Scientist: The target is a DUF2188 domain-containing protein from Methylobacterium: MEASDLKDHPPFRVITFRDGQEVISEDVETEVAARTRFASAIDLCQSRDAAHSHRVELHSGGETIETWPQSGA

The starting binder is an antibody Fv: VH: QVQLVQSGAEVKKPGSSVKVSCKASGYTTTRSSTNWVRQAPGQGLEYLGIIYHLYGSANYNEKFKGRVTITADKSTSTAYMELSSLRSEDTAVYYCARNELTIDYPDNESSVWGQGTMVTVSS VL: DVVMTQSPLSLPVTLGQPASISCRSSQSLLSNTGVNRLYWFQQRPGQSPRRLIYQASNRASGVPDRFSGSGSGTDFTLKISRVEAEDVGVYYCMQSEYFSKTFGQGTKLEIK

Predicted structure:
């Protein structure tokens, strides 16, 4: 079984965008650590009141699996 | 402006360990990370690993996994790289290179480098 | 690991003439966010490396506009429009799309 066949598998990456431009990208080895860093990246943006201009994505195996802000939530 | 100052040159015996420090001065962010890279005499650059300062977590080049340990002290803005079980082929200049991560502007991958630390491994 | 192959490895250039360095990656460096995670560094004799180009085509702060980067995916180029004496050194490409980061072999630029 290849790692790519698992749901939510490495490599994990947490990416922050400002106005559509990537400004931060962090490589993470595990899903647990990645979700913690995803939350921390969101907190940083919120502490700067930046939800109107910033987006944070959590990537697993090269695919986006979580996005902040979430539409309609 | 961030500047990186590394510890002084080291001469080591095979089988021993070396710990190189990299101190940042000037403005740094809590989301900064430090890469470690080495260069054997007359050779190219070889990547060792990275530490993310906010979390204290490190990722290592698989080639050195088990021999390299990268740590940081947030209170002193200092990163460390320790290489154990030294061999003659570990003779190199060791560099730290810093990523200063901010939500305001694009990725600063390895934008600031230390002066290098020569480590010589000889019997 | 992703293999980065530079050519040429040695580049003698006449002052004032252009120089071009190729970097080829064994895997695409274009991320799914549309960013090419390819960087160029210059190492002058006896000095630490210095970043020239980030994300394939953006000049780092303080880098003269005679330096430019281009390319996408697997093929990248660093160009110096008019070589000056201070440009002597070794030039490295590096990828950061895949862990572990890997460098090309280096291209030694010399004035002939």
């Amino acid at each position: 079984m290849e790692a790519s066949d698992l749901k939510d598998h490495p490599p994990f990456r947490v990416i922050t965008f400002r106005d559509g431009q990537e400004v931060i990208s962090e490589d993470v080895e595990t899903e647990v650590a990645a979700r913690t860093r995803f939350a921390s990246a969101i907190d940083l943006c919120q502490s700067r009141d930046a939800a109107h201009s910033h987006r944070v994505e959590l990537h697993s195996g090269g695919e986006t699996i979580e996005t902040w802000p979430q539409s309609g939530a | 402006q961030v500047q990186l100052v590394q510890s002084g040159a080291e001469v080591k015996k095979p089988g021993s360990s070396v710990k190189v420090s990299c101190k940042a001065s000037g403005y740094t962010t809590t989301r900064s990370s430090t890469n470690w890279v080495r260069q054997a005499p007359g050779q190219g650059l070889e990547y060792l690993g990275i530490i993310y300062h906010l979390y204290g977590s490190a990722n290592y080049n698989e080639k050195f996994k088990g021999r390299v340990t990268i740590t940081a002290d947030k209170s002193t803005s200092t990163a460390y790289m320790e290489l154990s079980s030294l061999r003659s082929e570990d003779t190199a200049v060791y560099y730290c290179a810093r990523n200063e991560l901010t939500i305001d502007y694009p990725d600063n991958e390895s934008s600031v480098w230390g002066q290098g630390t020569m480590v010589t491994v000889s019997s | 690991d992703v293999v980065m192959t530079q050519s040429p490895l040695s580049l003698p250039v006449t002052l004032g003439q252009p120089a071009s360095i190729s970097c080829r990656s064994s895997q695409s460096l274009l991320s799914n966010t549309g960013v090419n995670r390819l960087y160029w560094f210059q190492q002058r004799p006896g000095q630490s490396p210095r970043r020239l180009i980030y994300q394939a085509s953006n000049r780092a702060s303080g880098v003269p506009d005679r330096f430019s980067g281009s390319g996408s995916g697997t093929d990248f180029t660093l160009k110096i429009s008019r070589v000056e004496a201070e440009d002597v050194g070794v030039y490295y490409c590096m990828q950061s799309e895949y862990f572990s980061k890997t460098f090309g072999q280096g291209t030694k630029l010399e004035i002939k």

What does the site look like?

Colleague: It spans a helical face carrying Arg37, Ser40, Leu44 and Arg48, strands carrying Arg13, Phe17 and Glu22 through Val28, and nearby loops. Numbering is sequential along each chain, and antibody residues are marked heavy or light. The structures and effects we discuss are a model's predictions, plausible but not confirmed by measurement.

Scientist: Give me a verdict on heavy tyrosine 52 to isoleucine: tighter, looser or the same binding?

Colleague: About the same, by prediction. In CDR-H2, the tyrosine rests against target Glu26 and Arg37 and hydrogen-bonds to the Asp27 backbone. Isoleucine only grazes Asp27 and Arg37, so the ring seems dispensable here. The starting design remains our baseline.

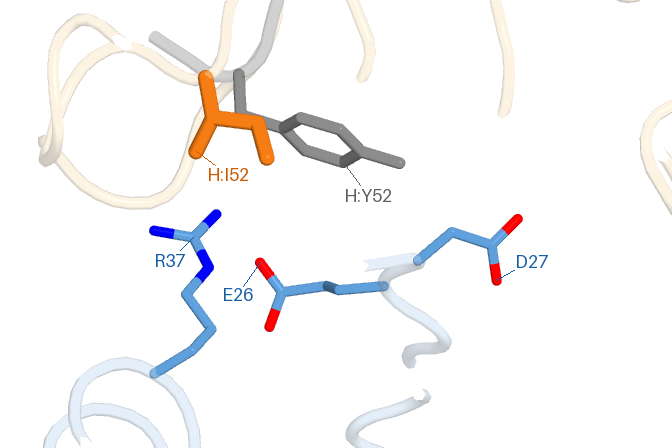
Heavy tyrosine 52 (gray) to isoleucine (orange), with target Glu26, Asp27 and Arg37 in blue. In every panel, a dashed line is a polar contact in that particular model; the text counts only contacts that most of the models share.

Scientist: Good or bad for binding: heavy threonine 102 to aspartate?

Colleague: Neither, as modelled. This CDR-H3 threonine just brushes target Val23 and Ile24, while aspartate forms a salt bridge with Arg48. Meanwhile heavy Tyr52 loses contact with target Glu26, and heavy Pro106 with target Gln21, which may offset the gain. Threonine stays.

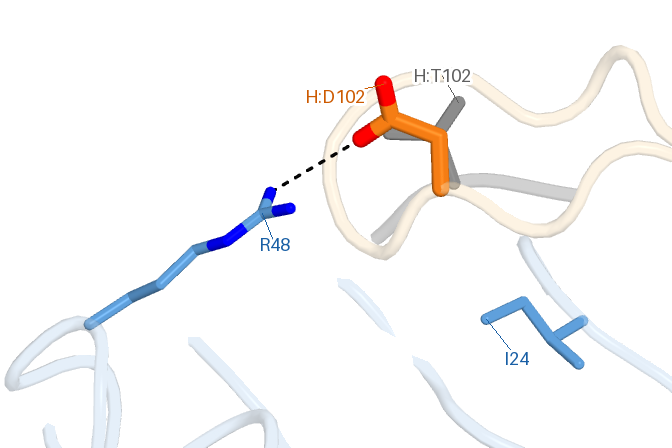
Heavy threonine 102 to aspartate, with target Ile24 and Arg48.

Scientist: After the mutation of heavy proline 106 to alanine, does binding go down?

Colleague: Yes, predicted binding falls sharply. The proline lies against target Gln21, and the mutant has no reliable bound structure from which to read contacts. Proline restricts the backbone, so it may hold CDR-H3 in shape. The baseline keeps it.

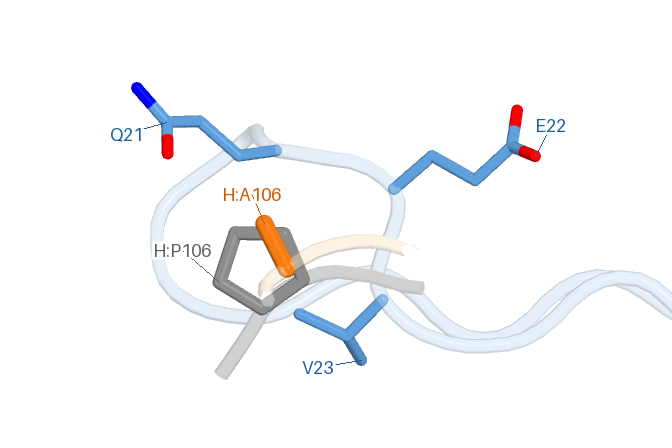
Heavy proline 106 to alanine, with target Gln21, Glu22 and Val23.

Scientist: Tighter, looser or the same for light glutamate 97 to glutamine?

Colleague: Far looser, the model predicts. This CDR-L3 glutamate holds target Arg13 through a salt bridge and a backbone hydrogen bond. Glutamine is similar in size but neutral, which points to the charge, although the mutant's placement is too uncertain to confirm that. Glutamate stays.

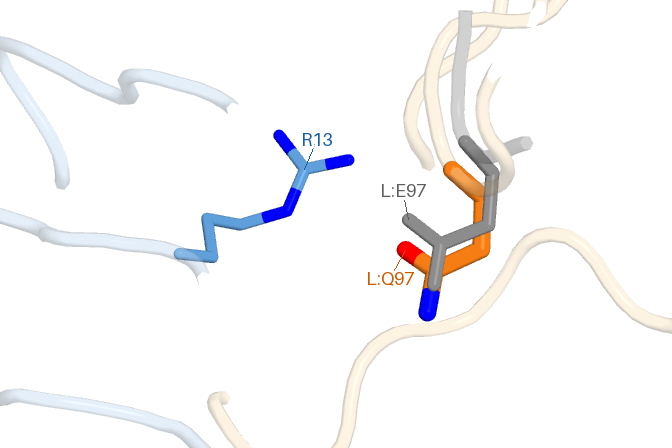
Light glutamate 97 to glutamine, with target Arg13.

Scientist: Is heavy tyrosine 55 to aspartate good or bad?

Colleague: Good for predicted binding. The CDR-H2 tyrosine leans on target Arg37 and Ser40, hydrogen-bonding to the serine. Aspartate trades those contacts for a salt bridge with Arg37, suggesting that this spot prefers a complementary charge. Elsewhere, heavy Asn108 gains a hydrogen bond to the target Val23 backbone, light Glu97 gains one to target His9, and light Tyr98 meets target Asp8. This mutant becomes the baseline.

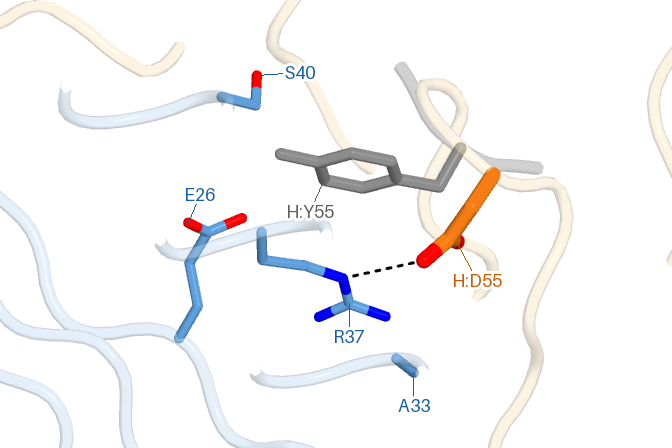
Heavy tyrosine 55 to aspartate, with target Arg37 and Ser40.

Scientist: Does light valine 35 to threonine lower binding?

Colleague: No, computed binding stays about level. The two side chains have similar shapes, and both sit against target Glu22 from CDR-L1. Some surrounding contacts appear and others vanish, with no clear net benefit, so valine stays.

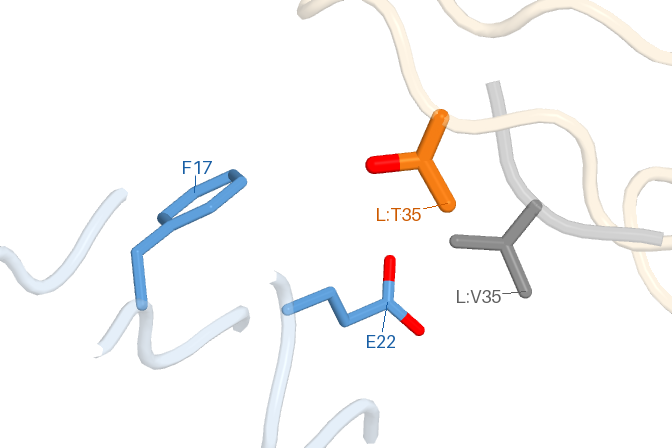
Light valine 35 to threonine, with target Phe17 and Glu22.

Scientist: What is the verdict on heavy proline 106 to tryptophan?

Colleague: Much looser, in the prediction. Tryptophan keeps the proline's current contacts with target Gln21 and Val23 and adds Arg18. But hydrogen bonds disappear from heavy Arg31, Ile103 and Asn108 to target Ser40, His54 and Val23, respectively. Since small alanine and bulky tryptophan both fare badly, proline's effect on loop shape probably matters more than size. It stays.

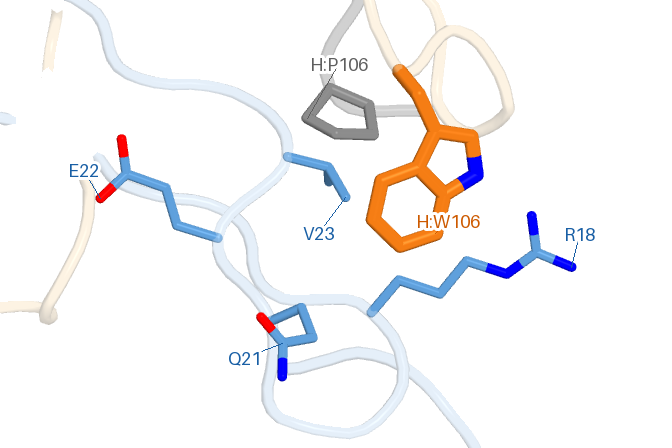
Heavy proline 106 to tryptophan, with target Arg18, Gln21 and Val23.

Scientist: Good or bad: light glutamate 97 to threonine?

Colleague: Very bad for modelled binding. Threonine hardly reaches target Arg13, giving up the salt bridge and the hydrogen bonds to Arg13 and His9. Nearby, light Phe99 loses its backbone bond to target Asp8. Together with the glutamine mutant, this suggests the position needs its negative charge. The baseline is unchanged.

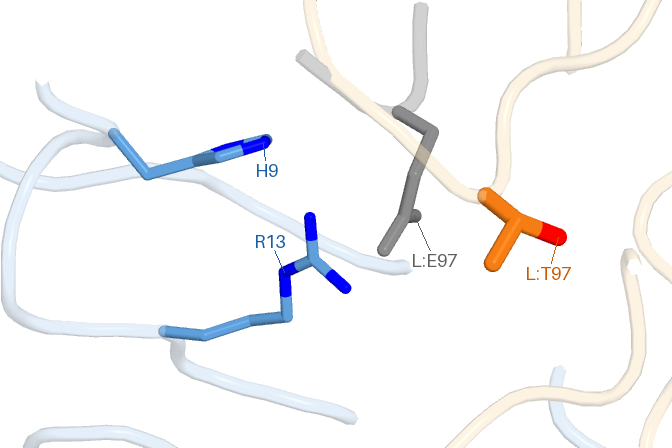
Light glutamate 97 to threonine, with target His9 and Arg13.

Scientist: After light arginine 37 to glycine, does binding drop?

Colleague: Yes, it is predicted to drop. This CDR-L1 arginine sits near the like charge of target Arg13, but it also forms a salt bridge with Glu22 and a hydrogen bond with Ser25. Glycine makes no lasting contact. Those bonds apparently outweigh the repulsion, so arginine stays.

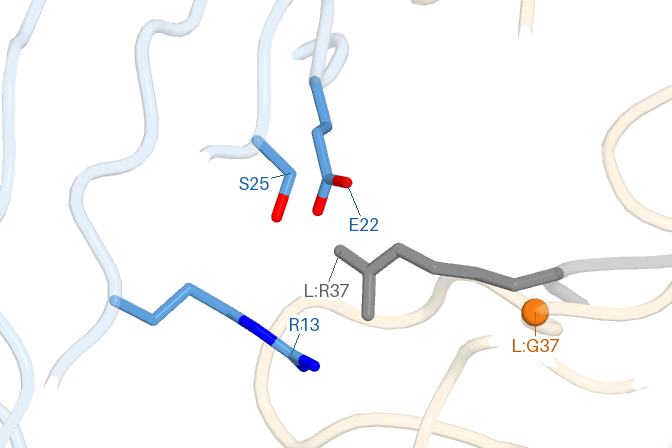
Light arginine 37 to glycine, with target Arg13, Glu22 and Ser25.

Scientist: Heavy asparagine 59 to tyrosine: tighter, looser or the same?

Colleague: Much the same, as computed. The CDR-H2 asparagine touches target Glu29. Tyrosine keeps that contact, reaches Val28 and hydrogen-bonds to the Glu29 backbone. The contacts don't explain why this brings no gain, and the mutation is not kept.

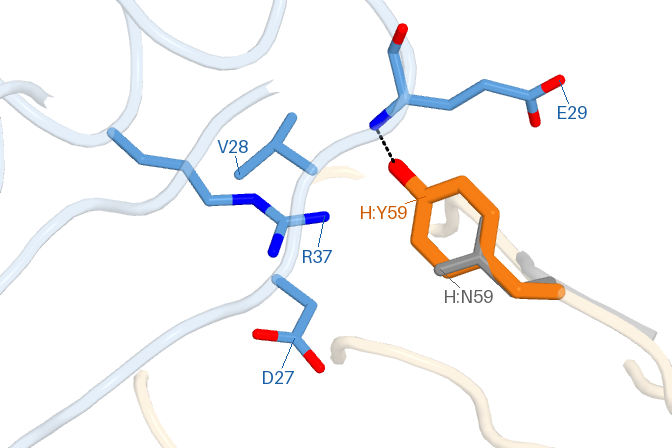
Heavy asparagine 59 to tyrosine, with target Val28 and Glu29.

Scientist: Is heavy arginine 31 to glutamine good or bad for binding?

Colleague: Bad, by prediction. From CDR-H1, arginine forms a salt bridge with target Glu26, hydrogen-bonds to Ser40 and lies along Ala41 and Leu44. Glutamine retains only Leu44, probably because it lacks the charge and reach to link strand and helix. Arginine stays.

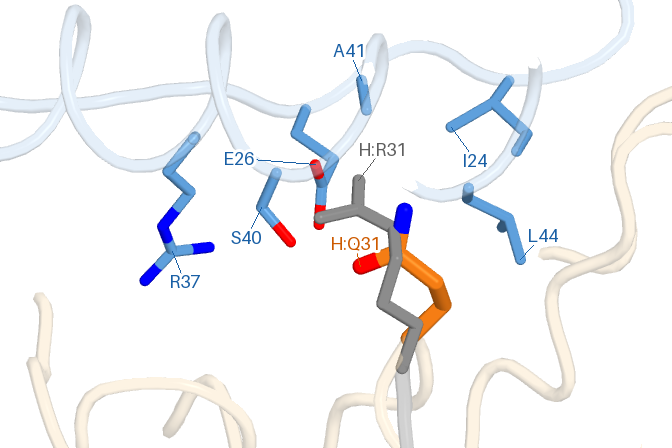
Heavy arginine 31 to glutamine, with target Glu26, Ser40, Ala41 and Leu44.

Scientist: Does binding go down with light phenylalanine 99 to tryptophan?

Colleague: No, predicted binding goes up instead. The CDR-L3 phenylalanine offers only a backbone-to-backbone hydrogen bond with target Asp8. Tryptophan preserves it and spreads over Pro10, Pro11, Asp27 and Glu29, while heavy Asn59 loses touch with target Glu29. Some of that added packing likely supplies the gain. This becomes the baseline, with heavy Asp55 retained.

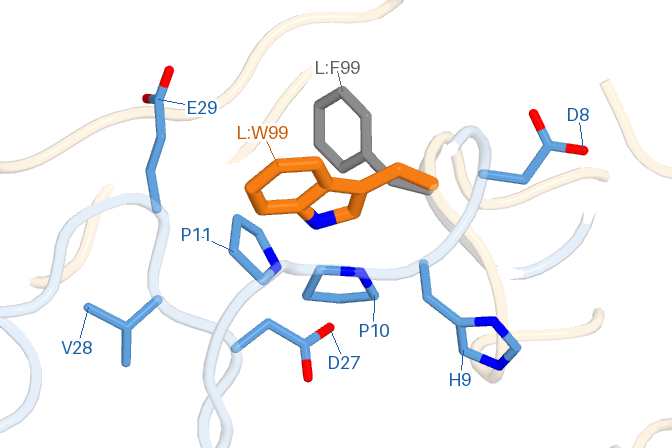
Light phenylalanine 99 to tryptophan, with target Asp8, Pro10, Pro11, Asp27 and Glu29.

Scientist: Your verdict on heavy serine 33 to tyrosine?

Colleague: Tighter, as modelled. The CDR-H1 serine has no consistent target contact. Tyrosine lies against target Glu26 and hydrogen-bonds to both Glu26 and Arg37, its ring apparently carrying the hydroxyl across a gap that serine cannot span. Its neighbours adjust: heavy Arg31 loses its salt bridge to target Glu26 and its contact with Ala41, and heavy Tyr52 switches its hydrogen bond from target Asp27 to Ser40. The mutation joins the baseline.

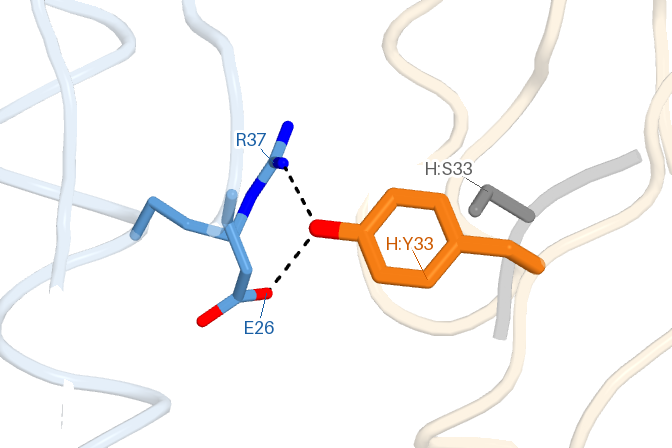
Heavy serine 33 to tyrosine, with target Glu26 and Arg37.

Scientist: Good or bad for binding: light tryptophan 99 to leucine?

Colleague: Neither, the prediction says. Leucine keeps the backbone bond to target Asp8 and the contact with Pro10, but lets go of Asp27, Val28 and Glu29. Heavy Asn59 returns to target Glu29. Leucine and tryptophan both reach target Pro10, unlike phenylalanine, so that contact may count for more than ring size. Tryptophan stays.

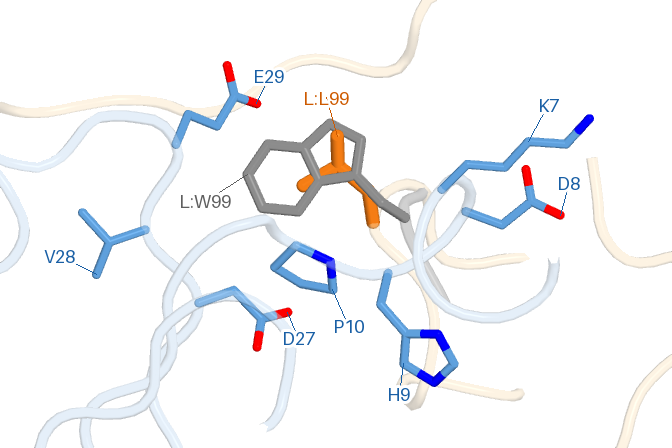
Light tryptophan 99 to leucine, with target Asp8, Pro10, Asp27, Val28 and Glu29.

Scientist: After light threonine 33 to methionine, does binding fall?

Colleague: Yes, it is expected to fall. The CDR-L1 threonine nestles against target Ile15 and Phe17 and hydrogen-bonds to Glu22. Methionine keeps the nonpolar contacts and adds His59, but loses the bond. A small polar side chain seems to suit this spot better, and threonine stays.

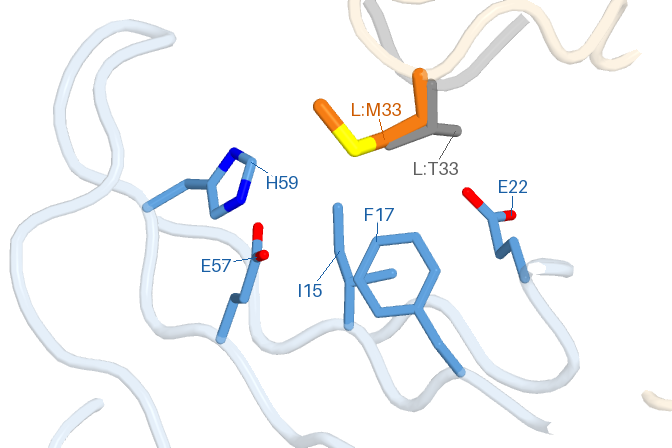
Light threonine 33 to methionine, with target Ile15, Phe17, Glu22 and His59.

Scientist: Which variant ranks best overall?

Colleague: The one combining heavy Tyr33, heavy Asp55 and light Trp99, whose predicted binding is far better than the start's: VH: QVQLVQSGAEVKKPGSSVKVSCKASGYTTTRSYTNWVRQAPGQGLEYLGIIYHLDGSANYNEKFKGRVTITADKSTSTAYMELSSLRSEDTAVYYCARNELTIDYPDNESSVWGQGTMVTVSS VL: DVVMTQSPLSLPVTLGQPASISCRSSQSLLSNTGVNRLYWFQQRPGQSPRRLIYQASNRASGVPDRFSGSGSGTDFTLKISRVEAEDVGVYYCMQSEYWSKTFGQGTKLEIK

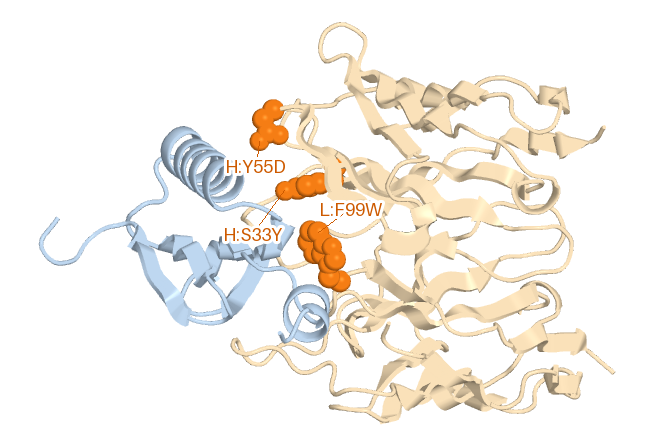
The final complex, with the target pale blue, the binder pale orange and the side chains that differ from the start as orange spheres.

Scientist: So what does this target want from a binder?

Colleague: The predictions favor complementary charges: aspartate at heavy 55 for target Arg37, glutamate at light 97 for target Arg13, and arginine at light 37 for target Glu22. They favor tyrosine at heavy 33 to link target Glu26 and Arg37, a small hydroxyl-bearing residue at light 33, and tryptophan or leucine at light 99 to cover target Pro10. Arginine beats glutamine at heavy 31, though that comparison is made without heavy Tyr33.

In CDR-H3, heavy Ile103 sits against target Leu44 and Cys45, and heavy Asp104 pairs with target Arg48, but no mutant tests their importance. Extra contacts alone, as at heavy 59, need not help. The predictions argue against stripping the side chain from light Arg37 or putting methionine at light 33, and most strongly against replacing heavy Pro106 or neutralizing light Glu97.